The target is a DUF4170 domain-containing protein from Pseudomonadota.

Target sequence: MSKSTSSPESAPQLLHLVFGGELKTLNGHEFREPDSLDVVGIFPDYPSAYAAWKSAAQRSVDNAMMRYFVVPLHRMLDFSQPTTAAT

Starting antibody Fv, with its heavy chain (HC) and light chain (LC) each numbered sequentially: VH: EVQLVESGAEVKKPGSSVKVSCMASGGTDDDYEDSWVRQAPGQGLEWMGGIINYVDFPNYAQKFQGRVTITADASTSTVYMELSSLRSEDTAVYYCARAYLDLLIDLHNINFEVWGQGTTVTVSS VL: QSALTQPASLSGSPGQSITISCSGSSSDTLLLKYVSWYQQHPGKAPKLIIYDISKRPSGVSDRLSGSKSGTTASLTISGLQAEDEADYYCSSVNLDGQVVFGGGTKLTVL

Every structure and every change in binding described here is a prediction rather than a measurement.

## Step 1: HC D106M

HC Asp106, in CDR-H3, forms a salt bridge with target Arg67 and rests against both that residue and target Phe69. With methionine in its place, the design ranks worse than the parent, the best design so far, which stays unchanged. The variant cannot be placed reliably on the target, but losing the charge pair is a plausible cause.

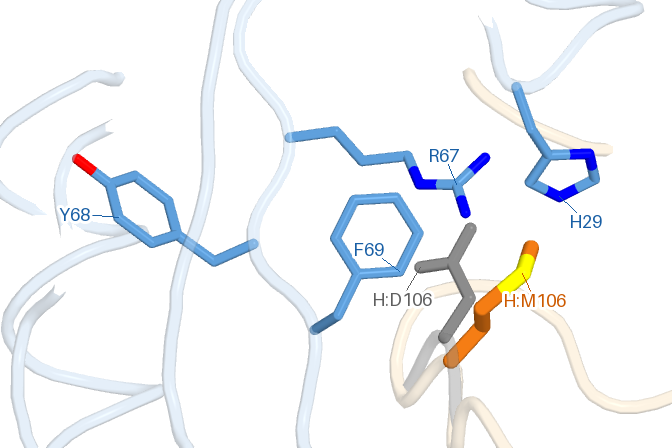
HC D106M beside target Arg67 and Phe69, with the old side chain in gray, the new one in orange and target residues in blue. In every panel, a dashed line is a polar contact in that particular model; only those that persist from model to model count as bonds in the text.

## Step 2: HC I52V and HC V55I

HC Ile52 and Val55, in CDR-H2, both lean on target Tyr46. One replacement removes a carbon and the other adds one. Predicted affinity falls. The fit around the tyrosine may be sensitive to shape, although there is no dependable structure to show this and neither replacement can be singled out.

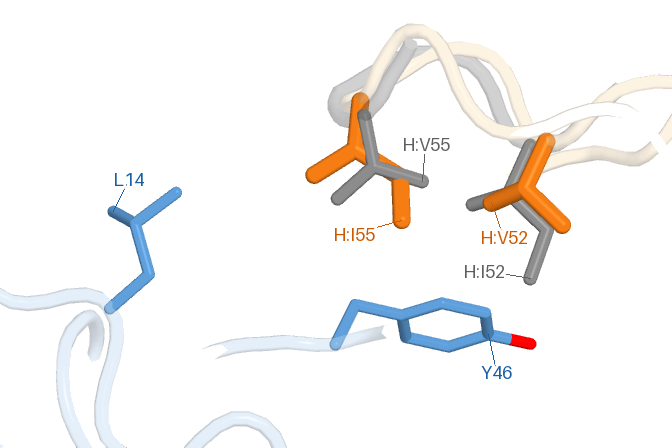
HC I52V and V55I near target Leu14 and Tyr46.

## Step 3: HC D106F and LC K55S

Phenylalanine replaces HC Asp106, the partner of target Arg67, while serine replaces LC Lys55, a CDR-L2 residue that only grazes target Asn27. The pair is inferior by the score, and its binding geometry is uncertain. The missing negative charge is again a suspect, though the LC replacement may contribute.

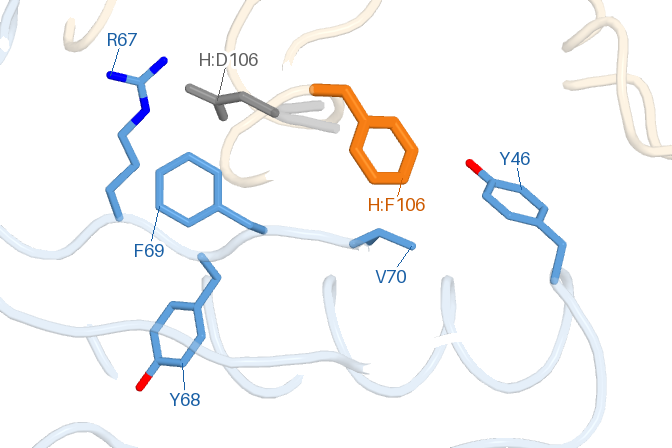
HC D106F, with the variant overlaid on the earlier design's pose, near target Arg67 and Phe69.

## Step 4: HC D106Y

Tyrosine puts a ring and a hydroxyl where HC Asp106 meets target Arg67 and Phe69. This design ranks lower, with no trustworthy picture of its contacts. Aromatic rings can stack against arginine, but here that possibility seems a poor substitute for a small, charged carboxylate.

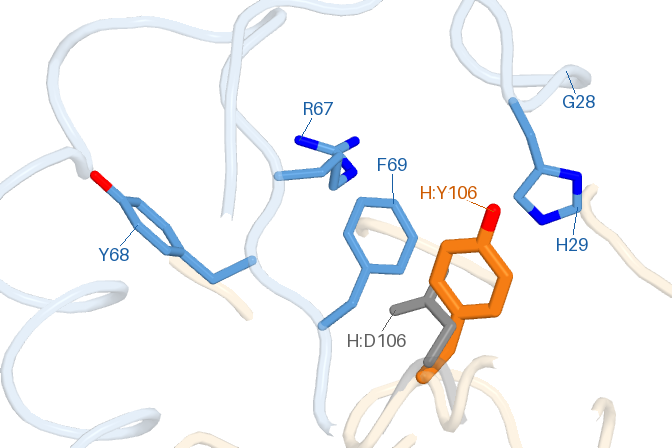
HC D106Y with target His29, Arg67 and Phe69.

## Step 5: HC L107P

HC Leu107, in CDR-H3, lies against target Tyr50 and Trp53. With proline there, the modelled interaction gets stronger, and this variant becomes the parent.

Proline touches the same two rings. Elsewhere, HC Leu104 picks up target His29, and LC Lys33 loses its hydrogen bond to the backbone of target Met66. Because proline restricts its own backbone, it may hold the loop in a shape suited to binding while still offering a nonpolar surface.

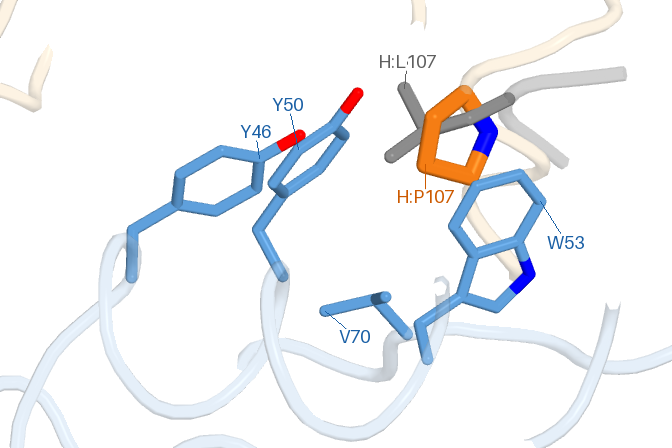
HC L107P beside target Tyr50, Trp53 and Val70.

## Step 6: LC D96E

LC Asp96, in CDR-L3, makes only glancing contact with target Tyr50 and Lys54. Lengthening it to glutamate leaves predicted affinity about level, so the parent stays. The contacts remain marginal, which suggests that the same charge gains little from extra reach.

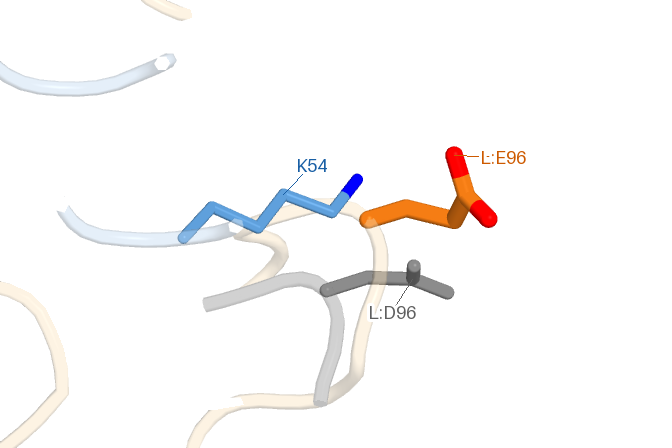
LC D96E near target Lys54.

## Step 7: HC I105S

HC Ile105, in CDR-H3, makes a backbone-to-backbone hydrogen bond with target Val70, and its side chain nestles against target Val70 and Pro72. Replacing it with serine weakens the modelled interaction. The hydrogen bond survives but the packing disappears, so the nonpolar side chain appears to matter in its own right.

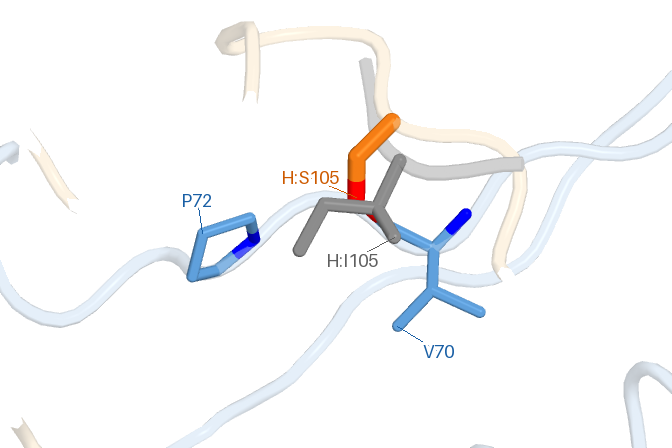
HC I105S next to target Val70 and Pro72.

## Step 8: HC Y54R and HC D106Y

HC Tyr54, in CDR-H2, hydrogen-bonds to target His16 and touches target Pro72 and His74. HC Asp106 shows only a contact with target Phe69 in this parent. With arginine and tyrosine in their respective places, the design ranks far worse and has no reliable bound arrangement.

HC D106Y already ranks lower alone in an earlier parent. The new arginine may add repulsion from nearby target Arg75, but its share is unknown.

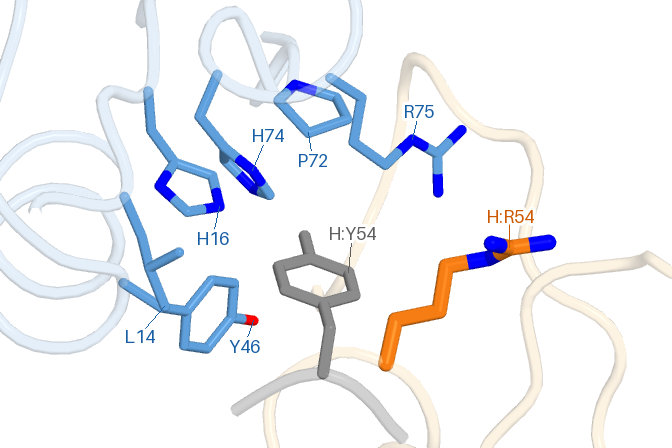
HC Y54R among target His16, Pro72, His74 and Arg75.

## Step 9: HC P107I

Isoleucine replaces HC Pro107, which sits against target Tyr50 and Trp53. Predicted affinity falls sharply. Isoleucine reaches both rings too, so the contacts do not explain the drop. With proline ahead of both leucine and isoleucine, its compact shape or backbone constraint probably counts for more than hydrophobic bulk.

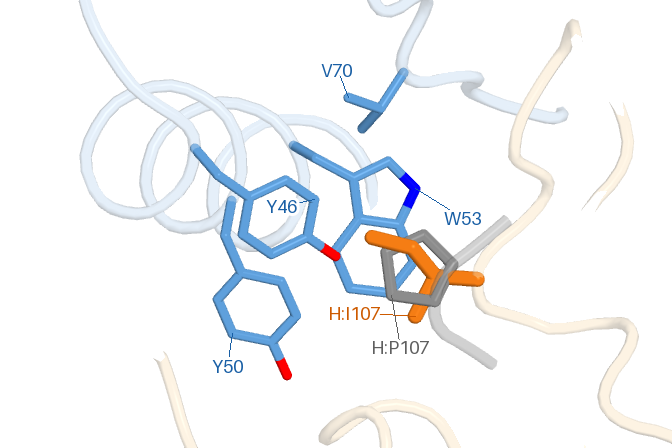
HC P107I beside target Tyr50 and Trp53.

## Step 10: HC Y54D

Aspartate takes the place of HC Tyr54, which contacts target His16, Pro72 and His74. The variant ranks about the same, and the parent keeps its tyrosine.

The aspartate trades those contacts for a salt bridge with target Arg75. Hydrogen bonds also appear between HC His108 and target Tyr50, and between the LC Leu95 backbone and target Lys54, while LC Leu30 leaves target Val61. The gains and losses seem to cancel.

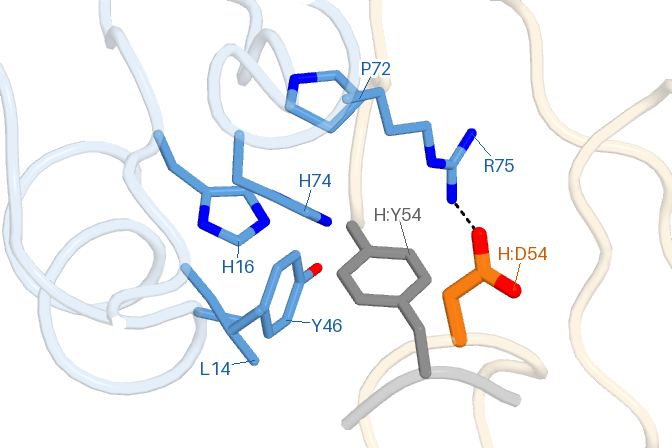
HC Y54D with target His16, His74 and Arg75.

## Step 11: HC H108Q

HC His108, in CDR-H3, rests on target Trp53. The glutamine variant is superior by the score and is carried forward as the parent.

Glutamine keeps the tryptophan contact, and the new interactions arise on the other chain. LC Leu95 now lies against target Trp53 and Lys54, and its backbone hydrogen-bonds to target Tyr50. Exchanging a rigid ring for a flexible amide may let CDR-L3 settle closer to this target helix.

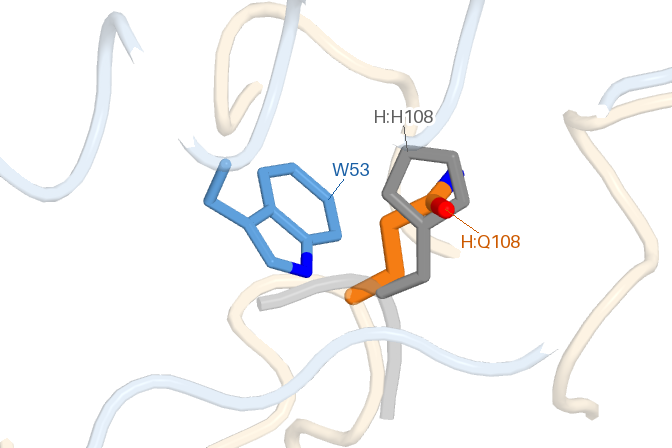
HC H108Q next to target Trp53.

## Step 12: LC Y34W

In this parent, LC Tyr34 of CDR-L1 just brushes target Arg67. Enlarged to tryptophan, it gives a design that ranks lower.

The bigger ring contacts target Asn27 and Arg67. LC Lys33, Ile53 and Ser54 gain contacts with target Arg67, Leu26 and Asn27, respectively, while LC Leu95 loses target Lys54. These changes do not readily account for the outcome, a reminder that added contacts need not raise predicted affinity.

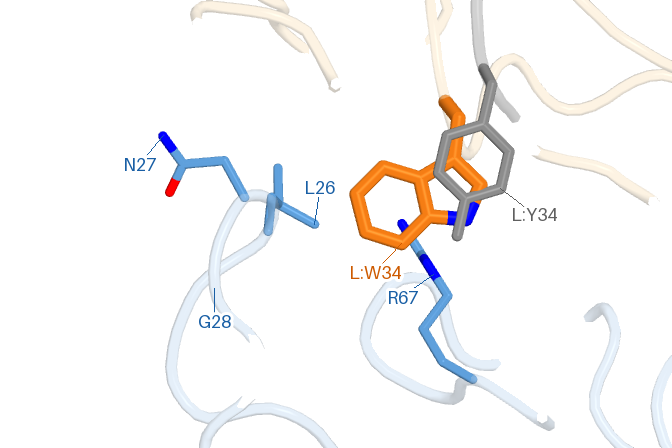
LC Y34W near target Leu26, Asn27 and Arg67.

## Step 13: HC D102V and LC L30M

HC Asp102, in CDR-H3, is scarcely in reach of target His29, and LC Leu30, in CDR-L1, leans on target Val61. When they become valine and methionine, the modelled interaction gets much weaker. Neither new residue holds a consistent contact with the target. The cost could come from the lost packing, from a branched valine straining CDR-H3, or from both.

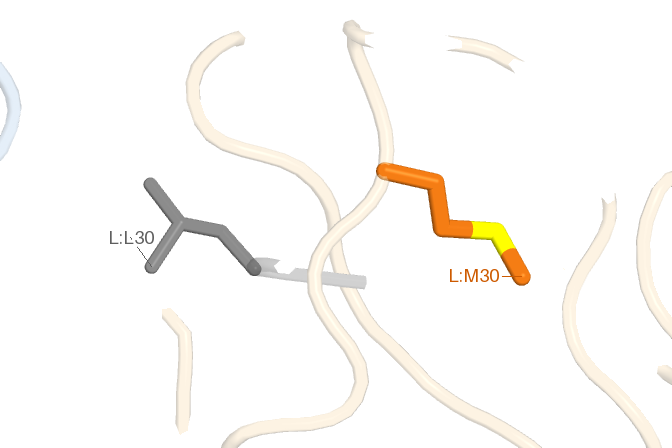
LC L30M, with the old binder overlaid on the new pose and no target residue close enough to draw.

## Step 14: HC D102G and LC G97T

Glycine replaces HC Asp102, at the fringe of target His29. Threonine replaces LC Gly97 in CDR-L3, whose backbone hydrogen-bonds to target Tyr50. Predicted affinity rises, and both replacements pass into the parent.

LC Thr97 hydrogen-bonds to target Tyr50 and fits against both it and target Trp53, while HC Gly102 has no lasting target contact. HC Phe57 regains target Tyr50, and HC Asp106 recovers its salt bridge with target Arg67. LC Lys33 moves off that arginine, separating two positive charges, and LC Leu95 loses its hydrogen bond to target Tyr50. Threonine may fill a gap while glycine lets CDR-H3 adjust, but the credit belongs to the pair.

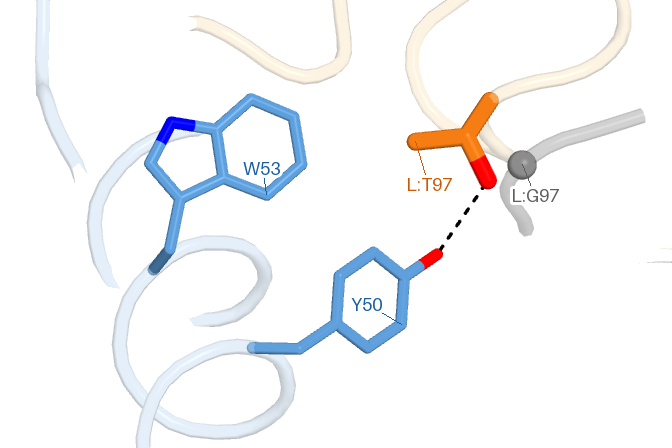
LC G97T beside target Tyr50 and Trp53.

## Step 15: HC L103F and HC P107G

HC Leu103 skims target Val70, Val71 and Pro72, while HC Pro107 now touches target Tyr50, Trp53 and Val70. The variant with phenylalanine and glycine at these CDR-H3 positions ranks worse. Phenylalanine stays as peripheral as leucine, and glycine retains only a faint contact with target Trp53. Losing proline's packing and rigidity is a likely explanation, though neither replacement is tested alone.

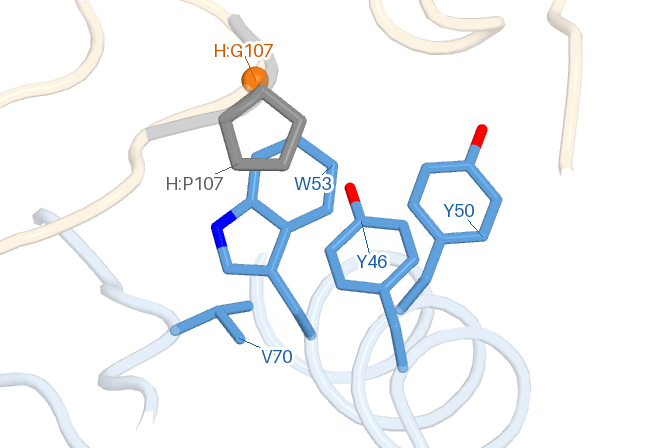
HC P107G with target Tyr50, Trp53 and Val70.

## Step 16: HC I105Q and HC D106L

Glutamine replaces HC Ile105, which lies on target Val70 and Pro72, and leucine replaces HC Asp106, which engages target Arg67 and Phe69. By the score, the result is inferior to the parent.

Glutamine preserves the backbone hydrogen bond and both packing partners, but leucine keeps only target Phe69. HC Pro107 also loses target Tyr50, and LC Lys33 and Tyr34 lose contacts with target Leu26. The broken salt bridge fits the earlier results at HC position 106, although a polar glutamine on a nonpolar patch may carry its own cost.

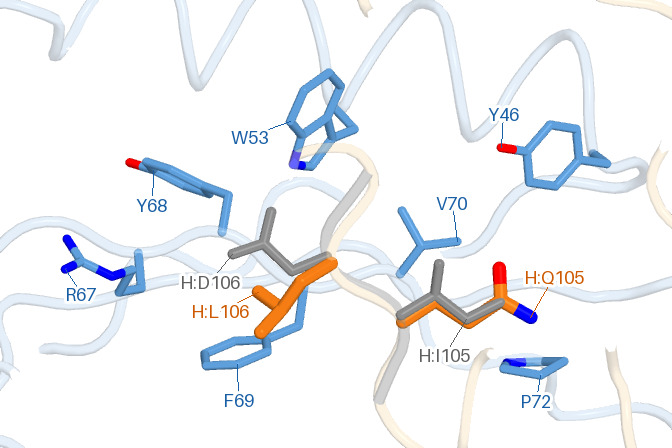
HC I105Q and D106L along target Arg67, Phe69, Val70 and Pro72.

## Step 17: LC S54N

LC Ser54, in CDR-L2, hydrogen-bonds to target Asn27. With asparagine there, the ranking is essentially unchanged, and the parent is retained. The hydrogen bond persists, LC Tyr34 and Asp52 gain contacts with target Asn27, and LC Ile53 meets target Leu26. Either small polar side chain seems able to do this job.

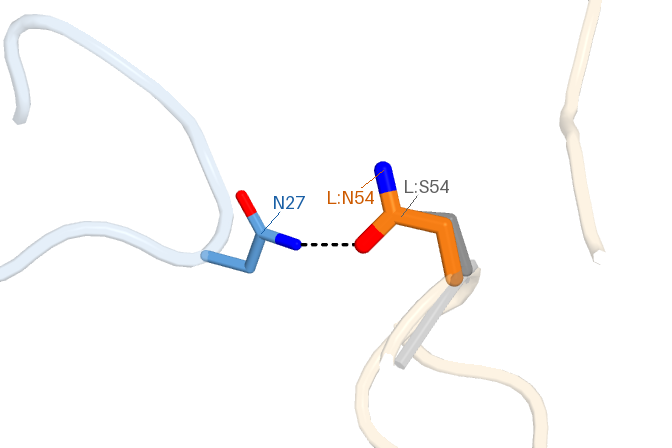
LC S54N next to target Asn27.

## The resulting design and what the target favors

The best design is the parent from step 14, which ranks far higher than the start. It carries HC D102G, HC L107P, HC H108Q and LC G97T, and its interface is predicted with confidence.

Final sequences: VH: EVQLVESGAEVKKPGSSVKVSCMASGGTDDDYEDSWVRQAPGQGLEWMGGIINYVDFPNYAQKFQGRVTITADASTSTVYMELSSLRSEDTAVYYCARAYLGLLIDPQNINFEVWGQGTTVTVSS VL: QSALTQPASLSGSPGQSITISCSGSSSDTLLLKYVSWYQQHPGKAPKLIIYDISKRPSGVSDRLSGSKSGTTASLTISGLQAEDEADYYCSSVNLDTQVVFGGGTKLTVL

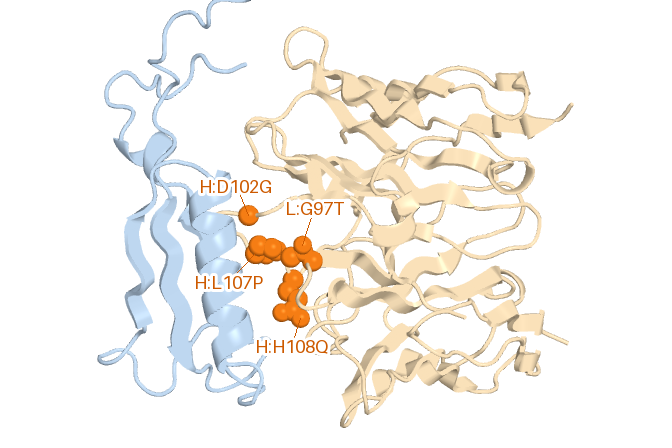
The whole final complex, with the target in pale blue, the binder in pale orange and side chains that differ from the start as orange spheres.

The predictions favor a CDR-H3 that fits closely along the target strand from Arg67 to Pro72. That means a nonpolar side chain such as isoleucine at HC 105, covering target Val70 and Pro72, and aspartate at HC 106, facing target Arg67. HC Leu104, which is never varied, adds packing against target Phe19 and Phe69.

The gains cluster around target Tyr50 and Trp53. Here the predictions prefer proline at HC 107, glutamine over histidine at HC 108, and threonine at LC 97 when paired with glycine at HC 102.

Around this core, they favor keeping HC Ile52 and Val55 against target Tyr46, and tyrosine over tryptophan at LC 34. HC Phe57 on the target helix and the salt bridge from HC Asp31 to target Arg75 are present but untested. There is latitude for tyrosine or aspartate at HC 54, either acidic residue at LC 96, and serine or asparagine at LC 54.

The predictions disfavor large uncharged residues at HC 106, serine at HC 105 and giving up the proline at HC 107, as well as the pairings of HC Y54R with HC D106Y and of HC D102V with LC L30M.